Target, the heterocyst frequency control protein PatD from Chroococcales: MLPSSYKEVYQNFLEALKSLQEAEKLSTEERITAFARVEHMFQNQLLTLTDEELDPNIVSRWLPIQTELHRMFKLLATDWLFLRSSRQVSTQKERLKLFCDRIEQMSKFCRILLEETD

Starting design, an 82-residue minibinder: SDREALRREFRKIENKTSENLAKFIREQFRAAGLPEPTPEVVRILVNAVEAYAGRDGRGDFTEAQEDRVLDMLLSFFASLKD

Structure prediction before any mutation:
Amino acid sequence: MLPSSYKEVYQNFLEALKSLQEAEKLSTEERITAFARVEHMFQNQLLTLTDEELDPNIVSRWLPIQTELHRMFKLLATDWLFLRSSRQVSTQKERLKLFCDRIEQMSKFCRILLEETD
Amino acid sequence: SDREALRREFRKIENKTSENLAKFIREQFRAAGLPEPTPEVVRILVNAVEAYAGRDGRGDFTEAQEDRVLDMLLSFFASLKD
Repeated sequence: MLPSSYKEVYQNFLEALKSLQEAEKLSTEERITAFARVEHMFQNQLLTLTDEELDPNIVSRWLPIQTELHRMFKLLATDWLFLRSSRQVSTQKERLKLFCDRIEQMSKFCRILLEETD
Repeated sequence: SDREALRREFRKIENKTSENLAKFIREQFRAAGLPEPTPEVVRILVNAVEAYAGRDGRGDFTEAQEDRVLDMLLSFFASLKD
């Protein structure tokens, strides 16, 4: 079972991802702010989590998912860059879909971590 | 073709350190006639290349990982020219 402090981090991150995923309801400025919040939480909260306080059995289940979340965030940053670089409406729609799909994938991993410990 | 030229330049990188990937990316922007990328853009793209490799222990890329890198870069360059 993950410690309560870890669960709180993943819960808060999941909430930030959900807010960002509602991108079609956000203005350009609101979307920029929402992404900056997700990025800040990733860098200052998720990346600070280590295996030092975890039971080895928990580490074996947690570490692969945490590692994949790190990899997914790097790709999400790329999706974001591609989206904000798009000038044509059709390209913007395609890039928004990819961006939101990545957010959903990351959300699923967060839910797995929260559900495994509950 | 642009893809084959990009593949050749990517394969020329002897050690795919973050520094060498950054140099490669800036060179490819120049070759594509695009403005100098910001340090933020370079960092994001280097991180993406490393993410496609998964665990970056030796700088070796499988053909599939290489194709993902090429697809990403070409797609991004095309979007900047639109």

The site on PatD was mostly helical, comprising R71, K74, L75, A77, T78, L81, F82, R84, S85, T91 and R95, along with the loop residues S86 and Q88. It mixed a largely nonpolar surface with several positively charged side chains. The starting binder met it with helix 3 (E40, V41, I44, N47, A48, A51 and Y52) and helix 4 (M72, S75 and F76). All structures and binding outcomes here were predicted by computer, and none was measured. Each variant carried one substitution in the binder and was compared with the working design, the best-ranked sequence up to that point.

Changing A to R at position 51 was predicted to diminish binding sharply. On helix 3, A51 had rested against the target's K74 and L75, and its backbone had formed a hydrogen bond with the target's R71. With arginine, the binder could not be placed reliably on the target. A long, positive side chain was probably too bulky for this spot and repelled by the nearby target charges. The starting sequence remained the working design.

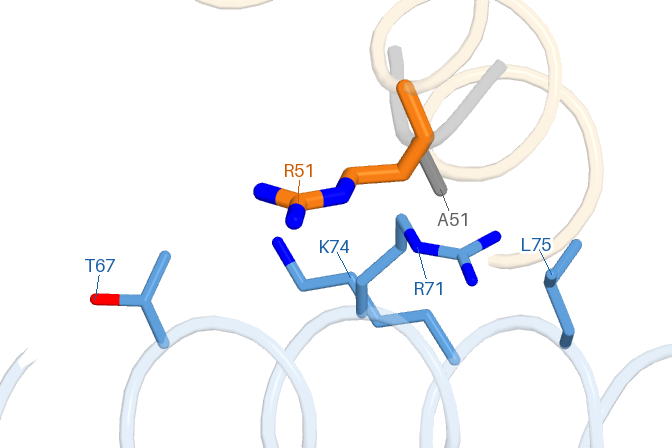
A to R at binder position 51, with the old side chain in gray, the new one in orange and target residues T67, R71, K74 and L75 in blue. Here and below, any dashes link polar atoms that lie close in one sampled model; the text counts only contacts that most of the models share.

With I to N at position 44, predicted affinity decreased. I44, also on helix 3, had lain across the target's A77, T78 and L81, whereas the asparagine variant had no dependable bound arrangement. An amide with no methyl group or ring may have been a poor match for this mostly nonpolar patch. Isoleucine stayed.

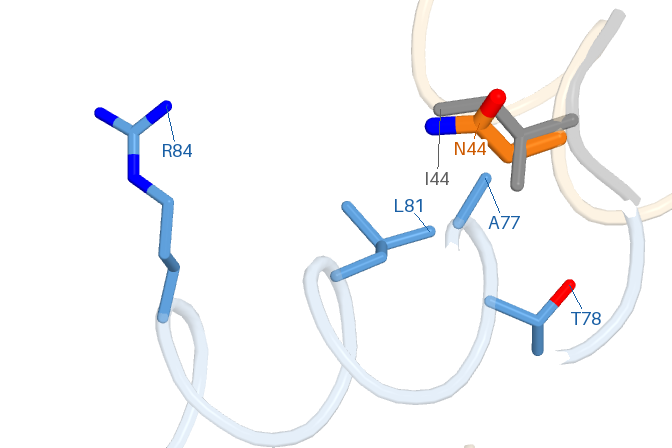
I to N at binder position 44, near target residues A77, T78, L81 and R84.

The variant with M to K at position 72 ranked lower. M72 had reached from helix 4 to the target's T78 and F82, and with lysine the geometry of the complex became uncertain. Lysine is about as long and flexible as methionine, but its charged tip is costly to pull out of water, which likely counted against it beside an aromatic ring. The substitution was dropped.

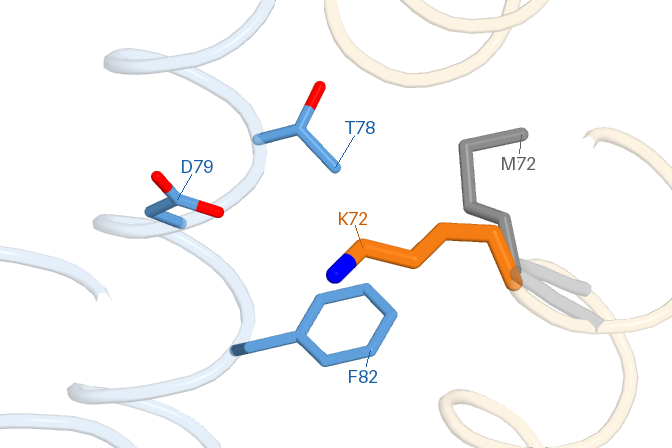
M to K at binder position 72, with target residues T78, D79 and F82.

Substituting S to T at position 79 was predicted to boost binding greatly. S79 on helix 4 had only grazed the target's S85, R87 and R95. Threonine settled against S85 and formed a hydrogen bond with R95, and elsewhere the binder's L45 came into contact with the target's L81. The added methyl group seemed to fill space that serine had left open while the hydroxyl remained available for bonding. This variant became the working design.

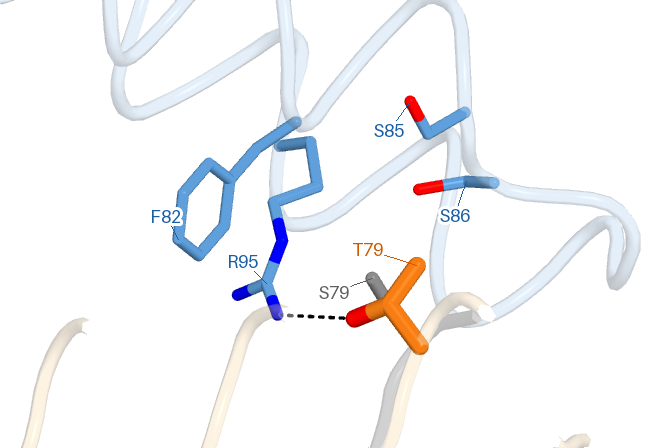
S to T at binder position 79, among target residues F82, S85, S86 and R95.

Predicted affinity fell steeply with M to Q at position 72. In the working design, M72 lay against the target's F82, but the glutamine variant yielded no trustworthy complex. Since a neutral amide had now lost ground as well as a charged amine, the likely requirement here was a nonpolar side chain. Methionine was kept.

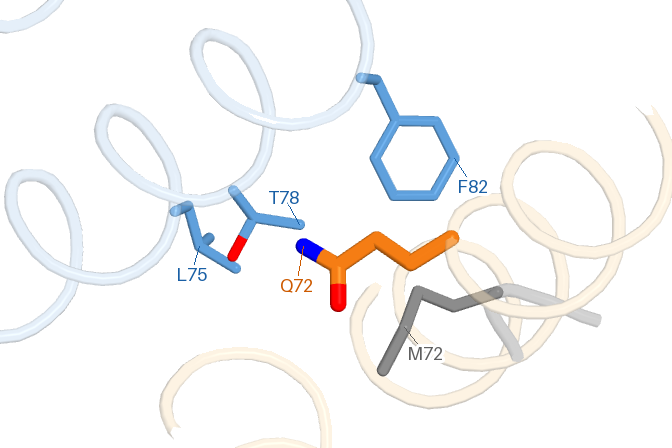
M to Q at binder position 72, with the variant laid onto the earlier design's pose beside target residues L75, T78 and F82.

For A to K at position 48, the ranking was much lower. The methyl group of A48 on helix 3 had sat against the target's T78, and no clear binding position emerged with lysine. Alanine in direct contact implied a narrow gap between the helices, probably too narrow for a long, charged side chain. The working design was unchanged.

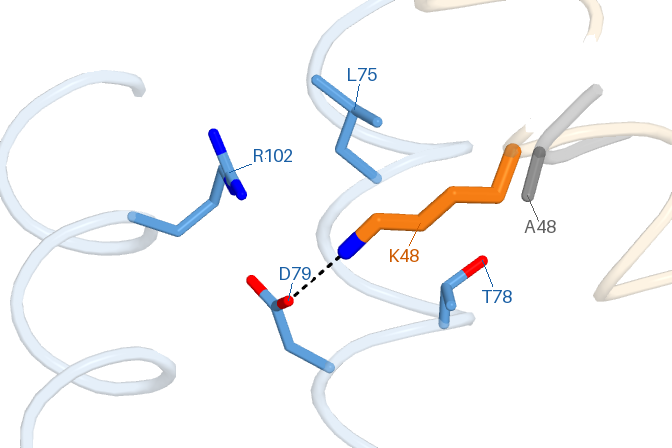
A to K at binder position 48, shown with target residues L75, T78, D79 and R102.

K to Y at position 81 was predicted to diminish binding considerably. Neither lysine nor tyrosine at this position, near the end of binder helix 4, made a consistent contact with the target. The contacts therefore did not explain the result, and lysine was retained.

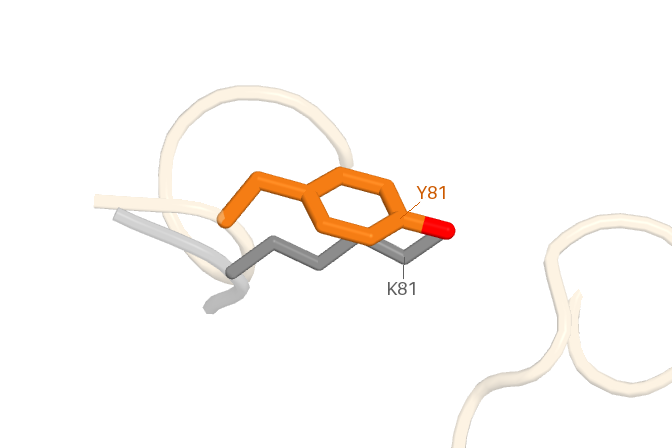
K to Y at binder position 81, with no target residue close enough to be drawn.

After S to Y at position 75, predicted affinity decreased markedly. S75 on helix 4 had formed a hydrogen bond with the target's R95. Tyrosine also made that bond and leaned against the arginine as well, so no lost contact accounted for the drop. The large ring may have been awkward to accommodate, and the added contact evidently did not make a better design. Serine stayed.

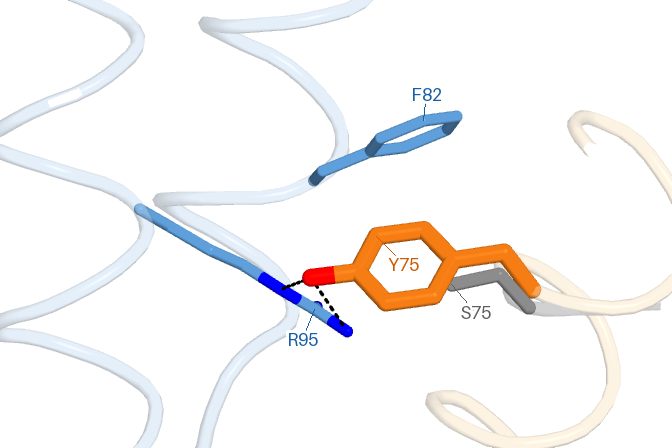
S to Y at binder position 75, next to target residues F82 and R95.

With S to D at position 75, the variant ranked about level with the working design. Aspartate replaced the hydrogen bond to the target's R95 with a salt bridge and also touched the target's F82. The attraction between the charges may have been offset by the cost of partly removing water from a carboxylate. The position seemed to accept a small polar residue, charged or neutral, and serine was kept.

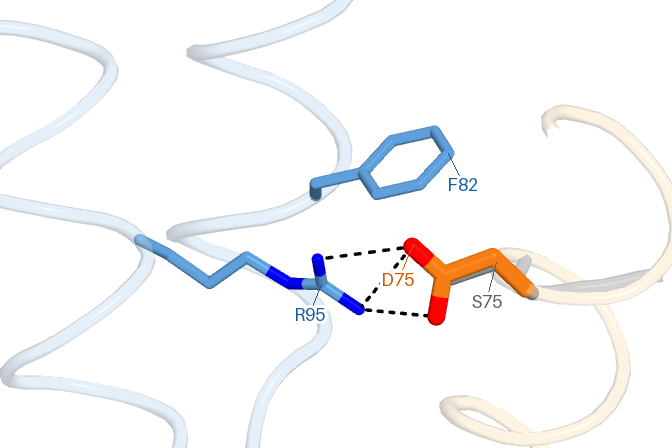
S to D at binder position 75, next to target residues F82 and R95.

Changing E to D at position 40 left predicted affinity essentially unchanged. E40 on helix 3 had formed a salt bridge with the target's R84, while aspartate, one methylene shorter, held no lasting contact. That particular bridge thus appeared dispensable, at least while a negative charge stayed in the area. The substitution was not adopted.

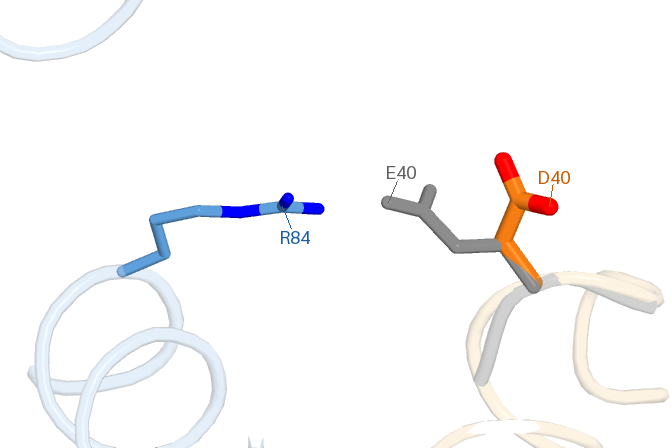
E to D at binder position 40, opposite target residue R84.

I to Y at position 44 was predicted to make little difference to binding. Tyrosine kept isoleucine's contacts with the target's A77 and L81, lost the one with T78, and formed a hydrogen bond with the target's E39. The binder's R68 also came close to the target's R71, bringing like charges together. These gains and losses may have roughly cancelled, and isoleucine remained in the working design.

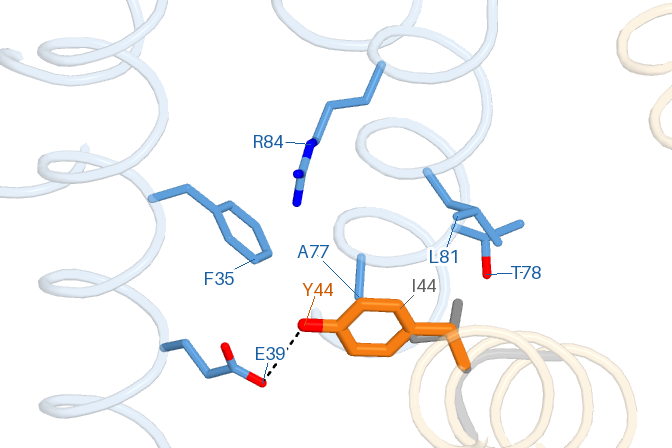
I to Y at binder position 44, with target residues F35, E39, A77, T78, L81 and R84.

Predicted affinity increased with I to T at position 44. Threonine touched the same target residues as isoleucine, A77, T78 and L81, so the contacts alone did not explain the gain. It keeps isoleucine's branched shape and a methyl group in a smaller volume, which may have given a neater fit. Isoleucine, tyrosine and threonine all offered some nonpolar surface to this patch, something asparagine largely lacked. T44 joined T79 in the working design.

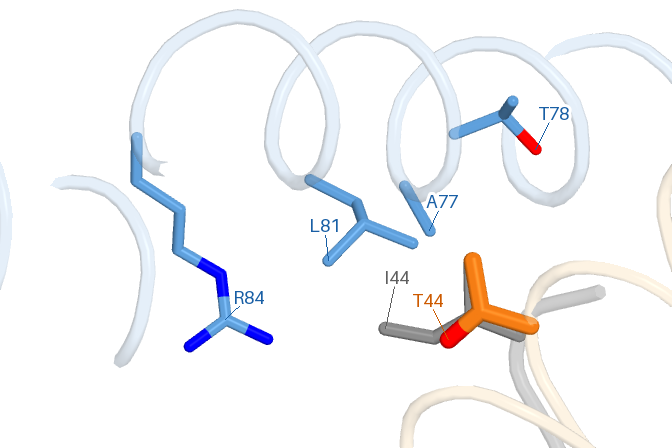
I to T at binder position 44, facing target residues A77, T78, L81 and R84.

The variant carrying E to L at position 40 ranked lower. The salt bridge to the target's R84 disappeared, and leucine found no stable contact in its place. Aspartate had lost the same bridge without penalty, so the cost more likely came from removing negative charge near a basic surface, or from leaving a hydrophobic side chain exposed. Glutamate was retained.

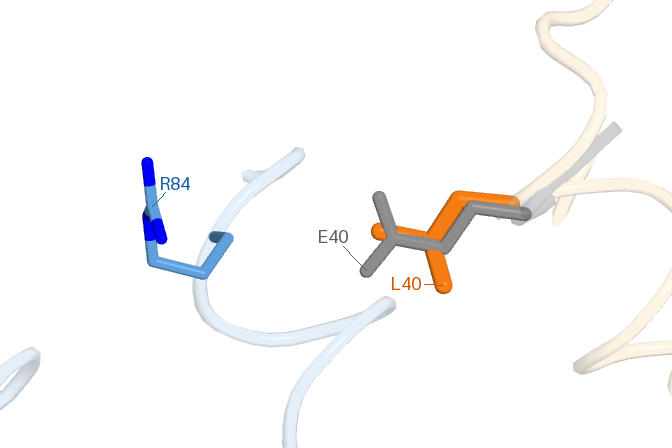
E to L at binder position 40, opposite target residue R84.

T to I at position 79 was predicted to boost binding substantially. Threonine had touched the target's S85 and formed a hydrogen bond with its R95. Isoleucine gave up that bond but nestled among the target's F82, S85, T91 and R95, and the binder's M72 regained contact with the target's T78. The progression from serine through threonine to isoleucine suggested that filling this space with nonpolar bulk mattered more than the hydrogen bond. I79 was carried forward alongside T44.

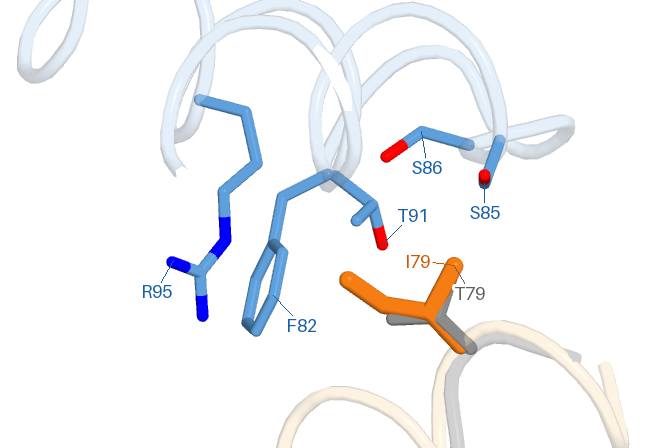
T to I at binder position 79, among target residues F82, S85, S86, T91 and R95.

With L to Y at position 45, predicted affinity dropped sharply. L45 on helix 3 had rested against the target's L81. The variant was modelled in a different orientation on the target, where tyrosine merely brushed the target's S60 and P64. The larger ring probably did not fit where leucine had sat. Leucine stayed.

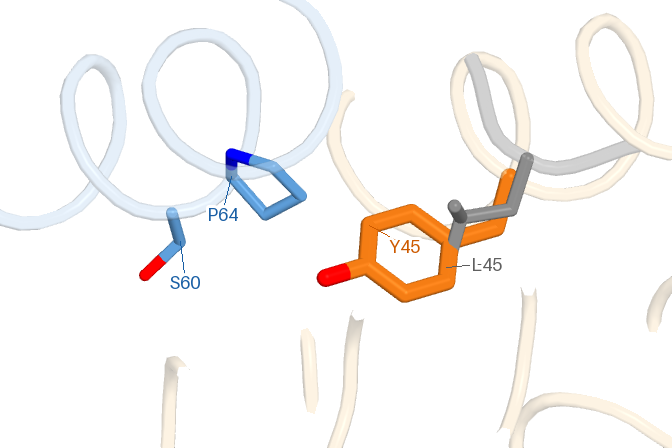
L to Y at binder position 45, with the old binder laid onto the new pose near target residues S60 and P64.

A to S at position 48 ranked about the same as the working design. Serine kept alanine's contact with the target's T78 and added a hydrogen bond to it, while the binder's M72 lost its own contact with that residue. The exchange appeared to be an even one. Together with the lysine result, it suggested that small size mattered most at this position. Alanine was kept.

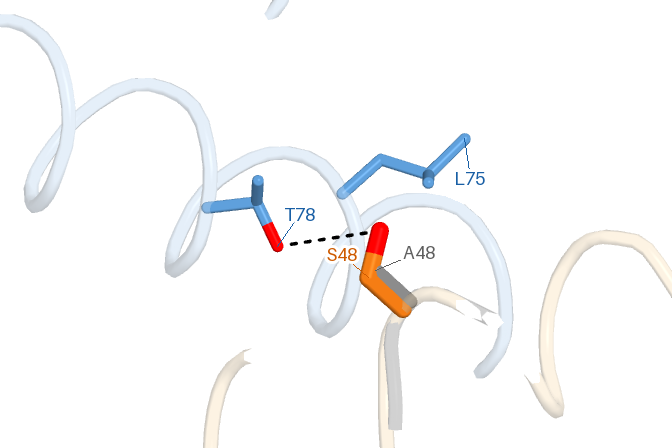
A to S at binder position 48, beside target residues L75 and T78.

The best design overall carried two substitutions, I to T at position 44 and S to I at position 79, the latter reached by way of threonine. It ranked far higher than the starting design, and its interface was predicted with confidence.

Final design: SDREALRREFRKIENKTSENLAKFIREQFRAAGLPEPTPEVVRTLVNAVEAYAGRDGRGDFTEAQEDRVLDMLLSFFAILKD

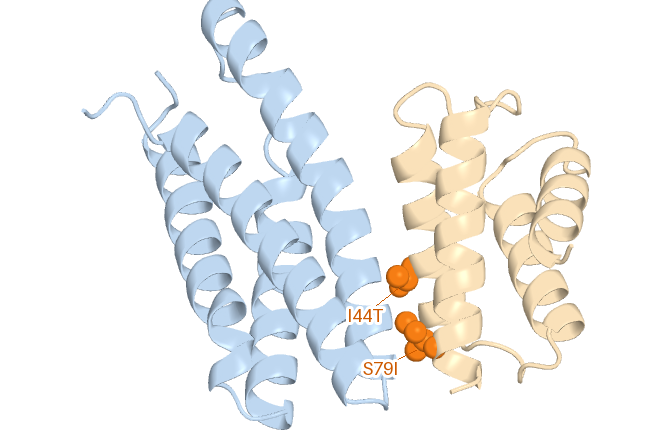
The whole final complex, with the target in pale blue, the binder in pale orange and the side chains that differ from the start as orange spheres.

The predictions favored a binder that covered PatD's L75, T78, L81 and F82 with closely fitted, mostly nonpolar side chains. On binder helix 4, the largest gains came at position 79, where a branched hydrophobic residue filled the space among the target's F82, S85, T91 and R95. Methionine at position 72 was preferred to polar or charged replacements. On helix 3, the predictions favored compact threonine at position 44, leucine at 45, alanine or serine at 48, and alanine at 51. The binder's V41, N47, Y52, F76 and D82 also contacted the target in the final complex, but were never varied.

Near the target's arginines, an acidic residue suited binder position 40 and a small polar one suited position 75, though a salt bridge or extra hydrogen bond did not by itself raise predicted affinity. The substitutions to avoid were long positive side chains at binder positions 48, 51 and 72, amides at 44 and 72, leucine at 40, and tyrosine at 45, 75 and, for reasons the contacts did not reveal, 81.